# Fitting a nanobody to an acidic, partly hydrophobic face of UPF0250 protein SCD_n00105

This site on the bacterial UPF0250 protein SCD_n00105 mixes acidic side chains, exposed backbone groups and hydrophobic patches. A binder has to cover the nonpolar surface without leaving the neighbouring polar groups stripped of water and short of partners. All structures and binding changes here come from computation, and none has been measured.

Target sequence: MEERTTLLEFPCDFPIKIMGEAREGFADAMLELVLRHAPDFVAASTEMKASSSGKYVSLTCTITAVSQAQLDDLYREISSHPMVSMAL

Starting nanobody: EVQLVESGGGLVQAGGSLRLSCAASGFTISFAILYWYRQAPGKQRVVVASISGSGITQYSNSVKGRFTISRDNAKNTVYLQMNSLKPEDTAVYYCARYRFEGGSYVFHWGQGTQVTVSS

Co-folded model of the target and the binder:
Amino acid sequence: MEERTTLLEFPCDFPIKIMGEAREGFADAMLELVLRHAPDFVAASTEMKASSSGKYVSLTCTITAVSQAQLDDLYREISSHPMVSMAL
Amino acid sequence: EVQLVESGGGLVQAGGSLRLSCAASGFTISFAILYWYRQAPGKQRVVVASISGSGITQYSNSVKGRFTISRDNAKNTVYLQMNSLKPEDTAVYYCARYRFEGGSYVFHWGQGTQVTVSS
């Protein structure tokens, strides 16, 4: 039961934003999760930005999504991870 | 201090093979994603291959089927096996990883190892 209502036509390029505390290992852990669900995701294409305070970091991982179920499963695992503050 | 040290480069004839090594120190590679990039003369660095902590691999289209990235966590080392080499593969090859530094993620690069493929 997510805010996201699918009007998506699959396959599509879908940017996923993941925010968490700025710490060693956060990016590696998130990229590992994304790769498990979307093995064709190009890890080197990840965009990374820090918050103005430097306490948080935002990762943007653009995947080729093939179904709503894939996205739902991926967001569930990301959102449940202890290092994640928000996934959009 | 975190270091990545590449080795194994050299001169090879087209169609030949080389194996590059990237020895990491100052961190364990077990959970890190490691990358190989290359930079041909006068060109920008471009990604060649990557390997995740769990062993998921990715390759650029130009090297798919010819190059193999692998890792040995016990030796804290990542490898790039390069087969069927072409003159277009001539470049400095760099090992890299994301590193959190000064409030952002940046690539930490090794010093590079030269690969020259003659026709």

Numbering runs sequentially along each chain and follows no antibody scheme. Every substitution is in the nanobody, and each candidate is compared with the current lead, initially the starting sequence.

## CDR2, CDR1 and the target's helical face

With asparagine in place of Gln58, the modelled interaction gets weaker. The CDR2 glutamine hydrogen-bonds to the backbone of target Pro39, Phe41 and Ala43. Asparagine carries the same amide one carbon closer in and may fall short, but this candidate has no reliable predicted structure to check that against.

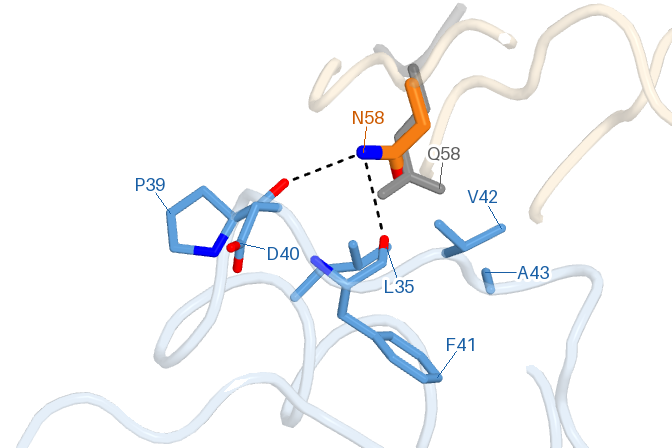
Asparagine (orange) in place of Gln58 (gray), with target residues including Pro39, Phe41 and Ala43 in blue. Here and below, any dashes link polar atoms that lie close in one sampled model; the text goes by what most predictions agree on, which may be fewer bonds.

Leucine in place of Ala32 increases predicted affinity. The CDR1 alanine only grazes target Asp28, whereas leucine rests against it. The added packing appears to outweigh the loss of a salt bridge between binder Arg97 and that same aspartate. This candidate becomes the current lead.

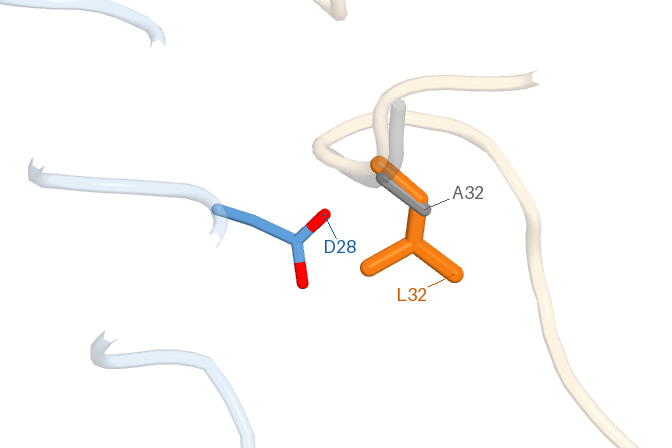
Leucine in place of Ala32, beside target Asp28.

Serine in place of Gly53 comes together with tryptophan in place of Tyr98, and the modelled interface improves. In CDR2, serine keeps the backbone hydrogen bond to target Glu32 and adds one through its hydroxyl. In CDR3, tryptophan lies against target Met48, as tyrosine does. Binder Tyr105 gains a bond to the backbone of target Gly25, while target Glu24 loses its salt bridge to binder Arg97 and its backbone bond with binder Phe100. Both substitutions carry forward, and neither can be credited alone.

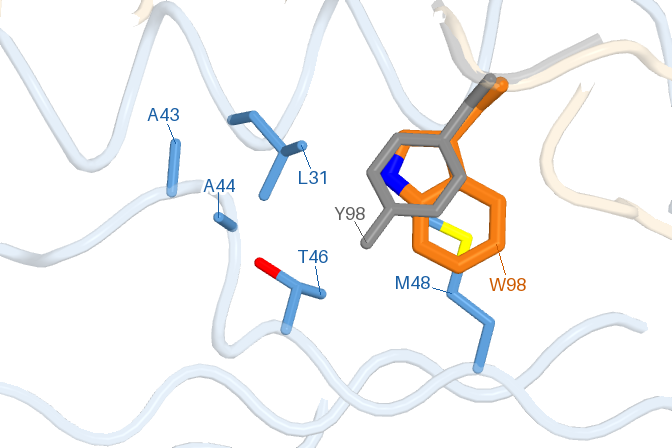
Tryptophan in place of Tyr98, near target Leu31, Ala43 and Met48.

Asparagine in place of Ser53 leaves predicted affinity about the same. The backbone bond to target Glu32 survives and the side-chain bond goes, which suggests that the latter contributes little. The current lead keeps serine.

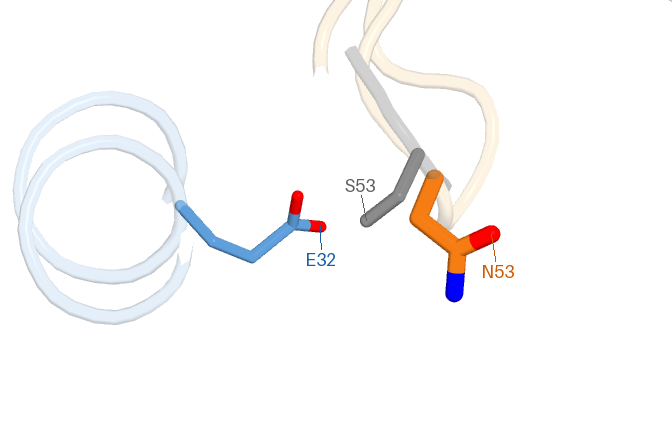
Asparagine in place of Ser53, beside target Glu32.

With methionine in place of Ser52, the modelled interface deteriorates sharply. A hydrogen bond to target Glu32 gives way to packing against target Glu32 and Leu35. The likely cost is crowding a carboxylate with a nonpolar group while removing one of its donors.

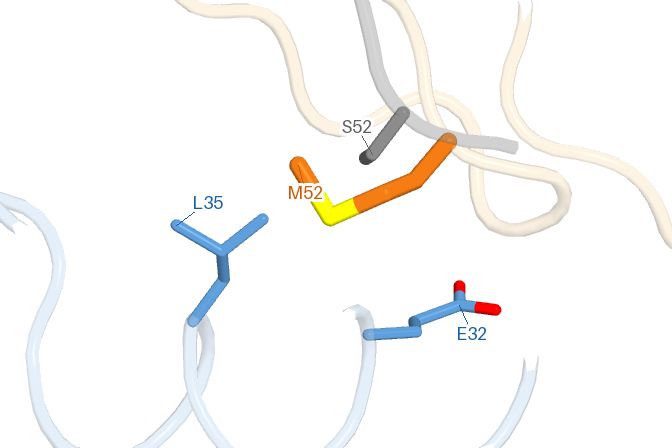
Methionine in place of Ser52, with target Glu32 and Leu35.

## CDR3 and the loop around target Glu24

Pairing leucine in place of Tyr35 with lysine in place of Arg97 leaves the modelled interaction essentially unchanged. The smaller CDR1 residue keeps contact with target Ala44 but loses Ala43, while binder Trp98 picks up target Leu31 and Ala43. Lysine forms a salt bridge with target Glu24, which the arginine hardly reaches. Binder Phe100 regains its backbone bond to that glutamate, and binder Tyr105 loses its bond to target Gly25. Gains and losses may cancel, and neither substitution is kept.

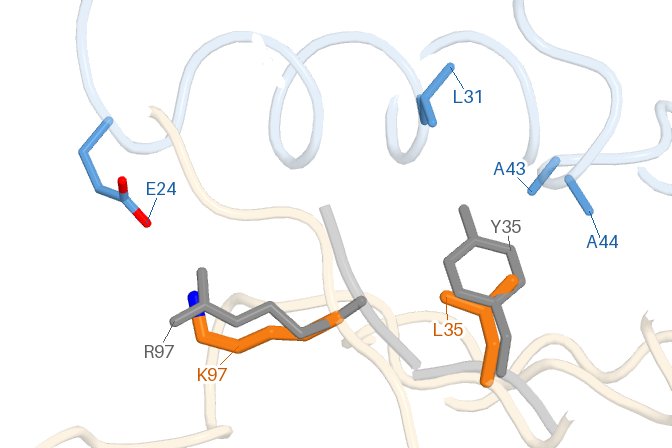
Leucine in place of Tyr35 and lysine in place of Arg97, with target Glu24, Leu31, Ala43 and Ala44.

Leucine in place of Phe100 makes the modelled interaction stronger. Both side chains lie along target Ala22, Arg23 and Glu24. With leucine, the backbone bond to target Glu24 returns, as does that residue's salt bridge with binder Arg97, although binder Tyr105 lets go of target Gly25. A branched aliphatic group may fit this loop more comfortably than a flat ring. Leucine joins the current lead.

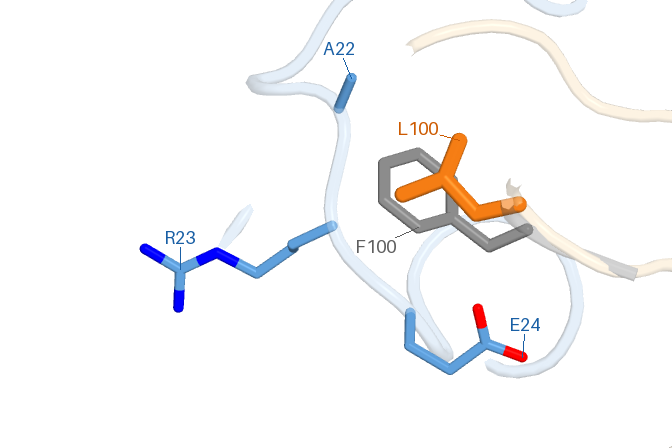
Leucine in place of Phe100, along target Ala22, Arg23 and Glu24.

With threonine in place of Ser104, predicted affinity holds steady. Either residue only brushes target Ala50 on a nearby strand, so the extra methyl seems to have little to engage. Serine stays.

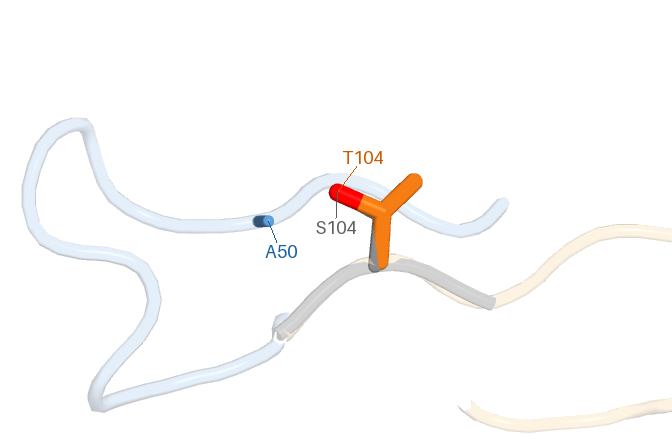
Threonine in place of Ser104, near target Ala50.

## Around target Leu31, Glu32 and Met48

Leucine in place of Ile33, combined with glutamine in place of Leu100, decreases predicted affinity greatly. Binder residue 33 keeps its backbone bond to target Asp28 but shifts its packing from target Leu31 to Ala43. Glutamine retains the backbone bond to target Glu24, yet packs only against target Ala22. Backbone hydrogen bonds also disappear between binder Ser54 and target Glu32, and between binder Tyr105 and target Ala27. Either substitution, or both, could be responsible.

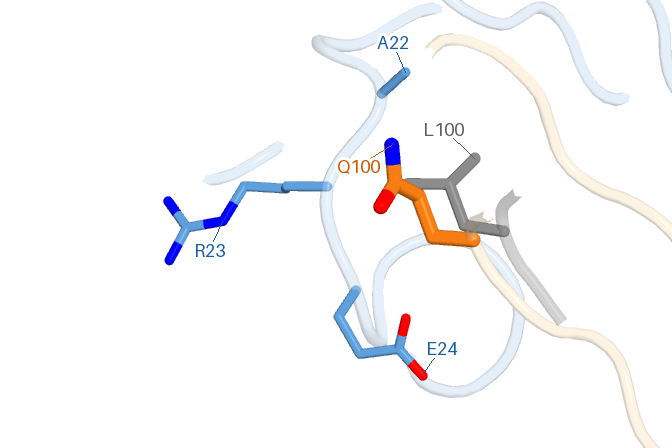
Glutamine in place of Leu100, with target Ala22, Arg23 and Glu24.

When tryptophan stands in place of Ile33, the modelled interaction gets much weaker. Isoleucine packs against target Leu31, while the indole spreads over target Asp28, Leu31, Leu35 and Ala43 and adds a bond to the aspartate's backbone. Meanwhile, binder Ser53 loses its backbone bond to target Glu32, and binder Gln58 its bond to target Pro39. The large ring probably pushes CDR2 out of position, so more local contact need not mean a better fit.

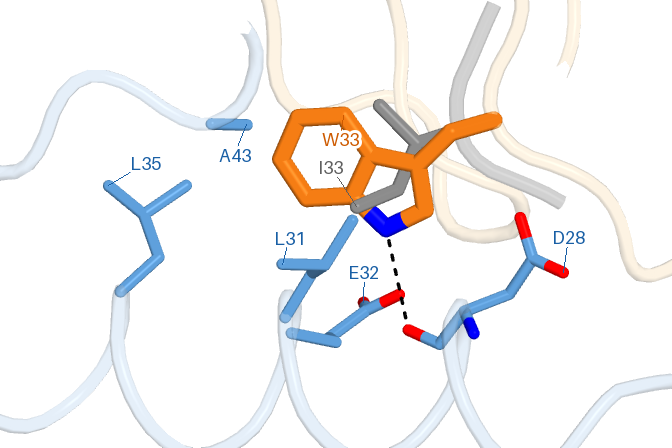
Tryptophan in place of Ile33, among target Asp28, Leu31, Glu32, Leu35 and Ala43.

Glycine in place of Ser52 causes a large decrease in predicted affinity. The hydrogen bond to target Glu32 vanishes, leaving almost no contact. Since both tiny glycine and bulky methionine fare badly, the missing hydroxyl is the simplest shared explanation.

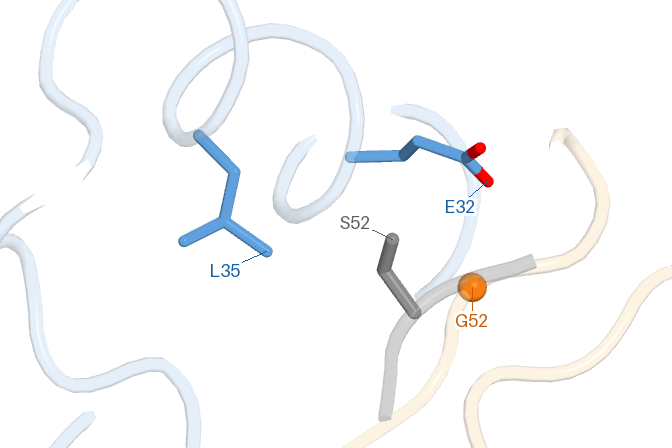
Glycine in place of Ser52, near target Glu32 and Leu35.

Leucine in place of Trp98 makes no appreciable difference to the modelled interaction. Both reach target Met48, suggesting that this hydrophobic contact does not require an aromatic ring. Tryptophan remains in the current lead.

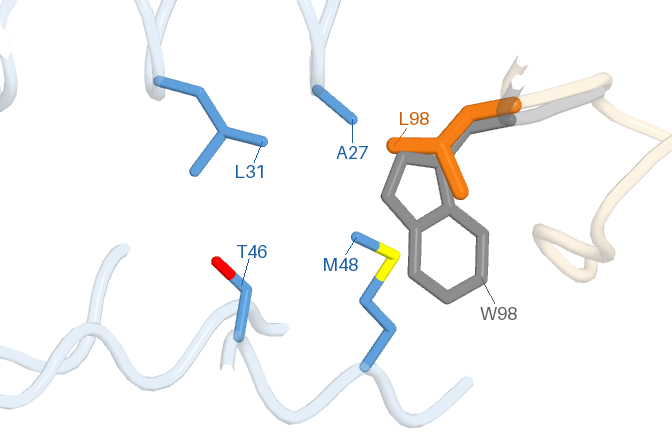
Leucine in place of Trp98, with target Ala27, Leu31, Thr46 and Met48.

With isoleucine in place of Tyr35 and phenylalanine in place of Tyr105, the modelled interface deteriorates severely. Isoleucine touches target Ala44 but no longer Ala43, and binder Trp98 gains contact with target Leu31. Phenylalanine preserves the packing against target Ala27, Met48 and Val57, but cannot make tyrosine's hydrogen bonds to the backbone of target Arg23, Phe26 and Ala27. The earlier candidate with leucine at binder position 35 tolerates a similar loss of packing, so the Tyr105 hydroxyl is the likelier cause, though no candidate isolates it.

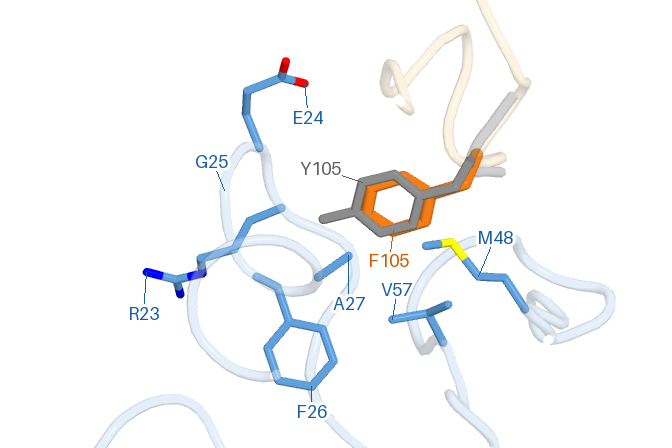
Phenylalanine in place of Tyr105, with target Arg23 through Ala27, Met48 and Val57.

## The CDR2 edge near target Pro39

Tyrosine in place of Gln58 improves the modelled interface. Glutamine's hydrogen bonds to the target backbone are exchanged for ring packing against target Val42. Binder Ile56 also gains contact with target Pro39, while binder Leu100 loses its backbone bond to target Glu24. Burying nonpolar surface may be worth more here than polar bonds that compete with water. Tyrosine is carried forward.

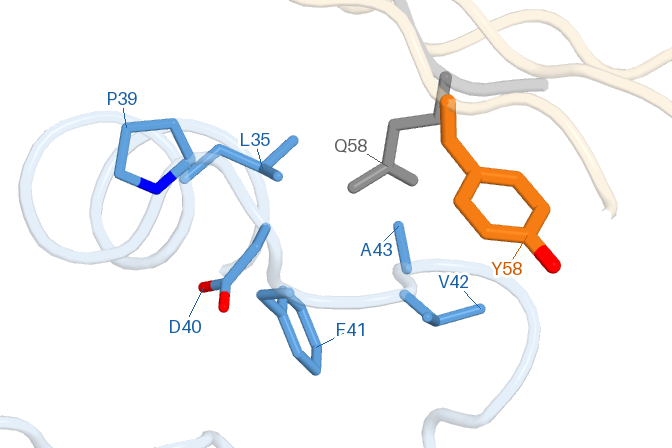
Tyrosine in place of Gln58, beside target Pro39 through Ala43.

With tryptophan in place of Ile56, predicted affinity decreases steeply. Both residues sit against target Leu35 and Pro39, so the contacts do not explain the result. A poor fit for the larger ring is one possibility.

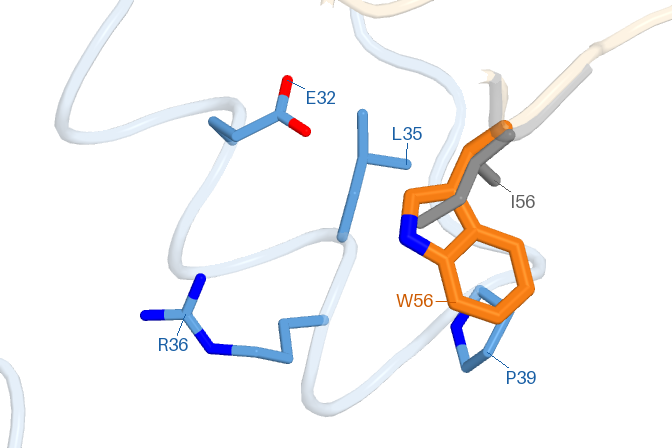
Tryptophan in place of Ile56, with target Glu32, Leu35, Arg36 and Pro39.

## Packing across CDR3 and CDR2

Alanine in place of Leu100 makes the modelled interaction far weaker. Alanine touches target Glu24 and restores the backbone bond there, but gives up leucine's packing against target Ala22 and Arg23. Side-chain coverage of this loop therefore seems to matter more than that bond.

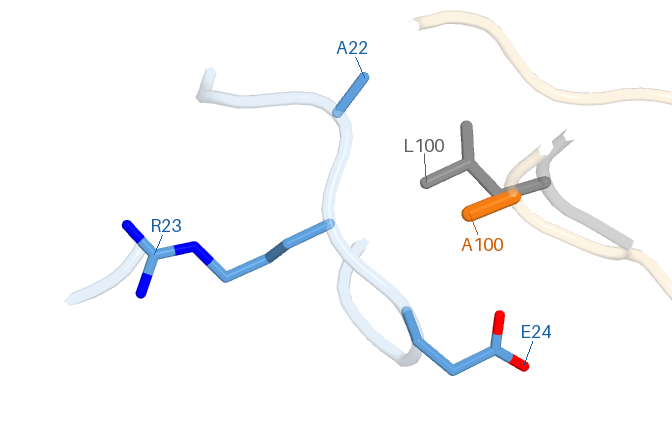
Alanine in place of Leu100, beside target Ala22, Arg23 and Glu24.

With methionine in place of Trp98, predicted affinity is roughly level. The flexible chain keeps target Met48 and adds target Ala27, Asp28 and Leu31, while binder Ile33 reaches target Ala43. The wider contact brings no clear benefit, consistent with a position that accepts several hydrophobic shapes. The current lead is unchanged.

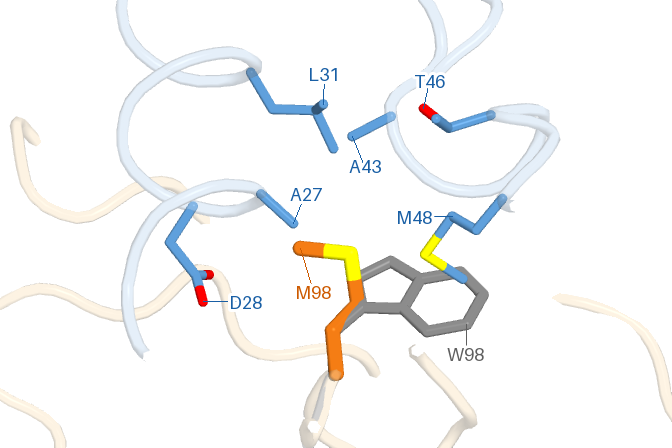
Methionine in place of Trp98, near target Ala27, Asp28, Leu31 and Met48.

Glutamine in place of Tyr58, together with histidine in place of Ser104, decreases predicted affinity. Glutamine recovers its bonds to the backbone of target Pro39, Phe41 and Ala43 at the expense of packing on Val42, and binder Ile56 shifts from target Pro39 to Arg36. Histidine makes fuller contact with target Ala50 than serine does. The result agrees with the earlier preference for tyrosine, although histidine's own effect cannot be separated.

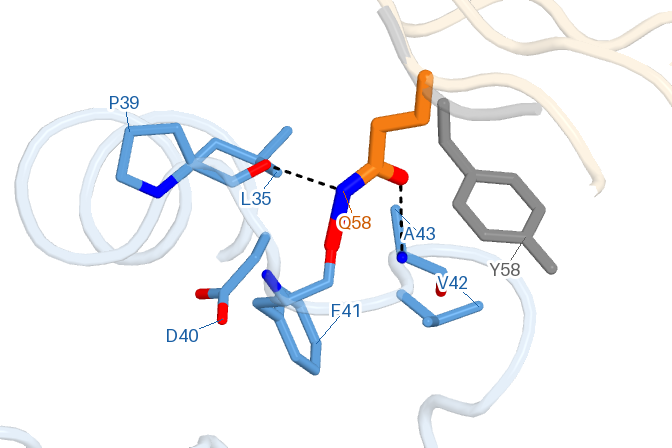
Glutamine in place of Tyr58, with target Pro39, Phe41, Val42 and Ala43.

## The whole interface

The best design carries leucine in place of Ala32, serine in place of Gly53, tyrosine in place of Gln58, tryptophan in place of Tyr98 and leucine in place of Phe100. Its predicted affinity is far above that of the start, and its interface is modelled with confidence.

Final sequence: EVQLVESGGGLVQAGGSLRLSCAASGFTISFLILYWYRQAPGKQRVVVASISSSGITYYSNSVKGRFTISRDNAKNTVYLQMNSLKPEDTAVYYCARWRLEGGSYVFHWGQGTQVTVSS

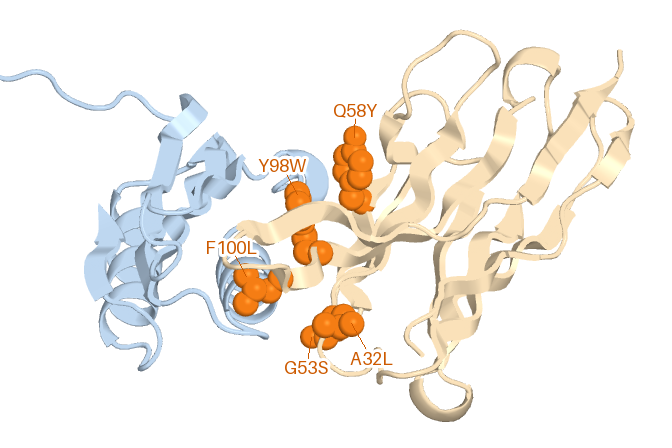
The final complex, with the target pale blue, the binder pale orange and side chains that differ from the start as orange spheres.

The predictions favor a binder with a few well-placed hydroxyls. The clearest is Ser52, which bonds to target Glu32 alongside binder Ser53 and Ser54. Binder Tyr105 probably plays a similar part against the target backbone around Phe26.

Around those anchors, they favor nonpolar side chains of matched size: leucine at binder position 32 against target Asp28, isoleucine at 33 against target Leu31, isoleucine at 56 against target Leu35 and Pro39, a tyrosine ring at 58 over target Val42, and leucine at 100 along target Ala22 and Arg23. Binder position 98 accepts tryptophan, leucine or methionine, while 53 and 104 tolerate modest polar changes.

The changes to avoid in the binder are removing the hydroxyl at 52 and probably at 105, putting tryptophan at 33 or 56, and shortening 58 to asparagine or 100 to alanine.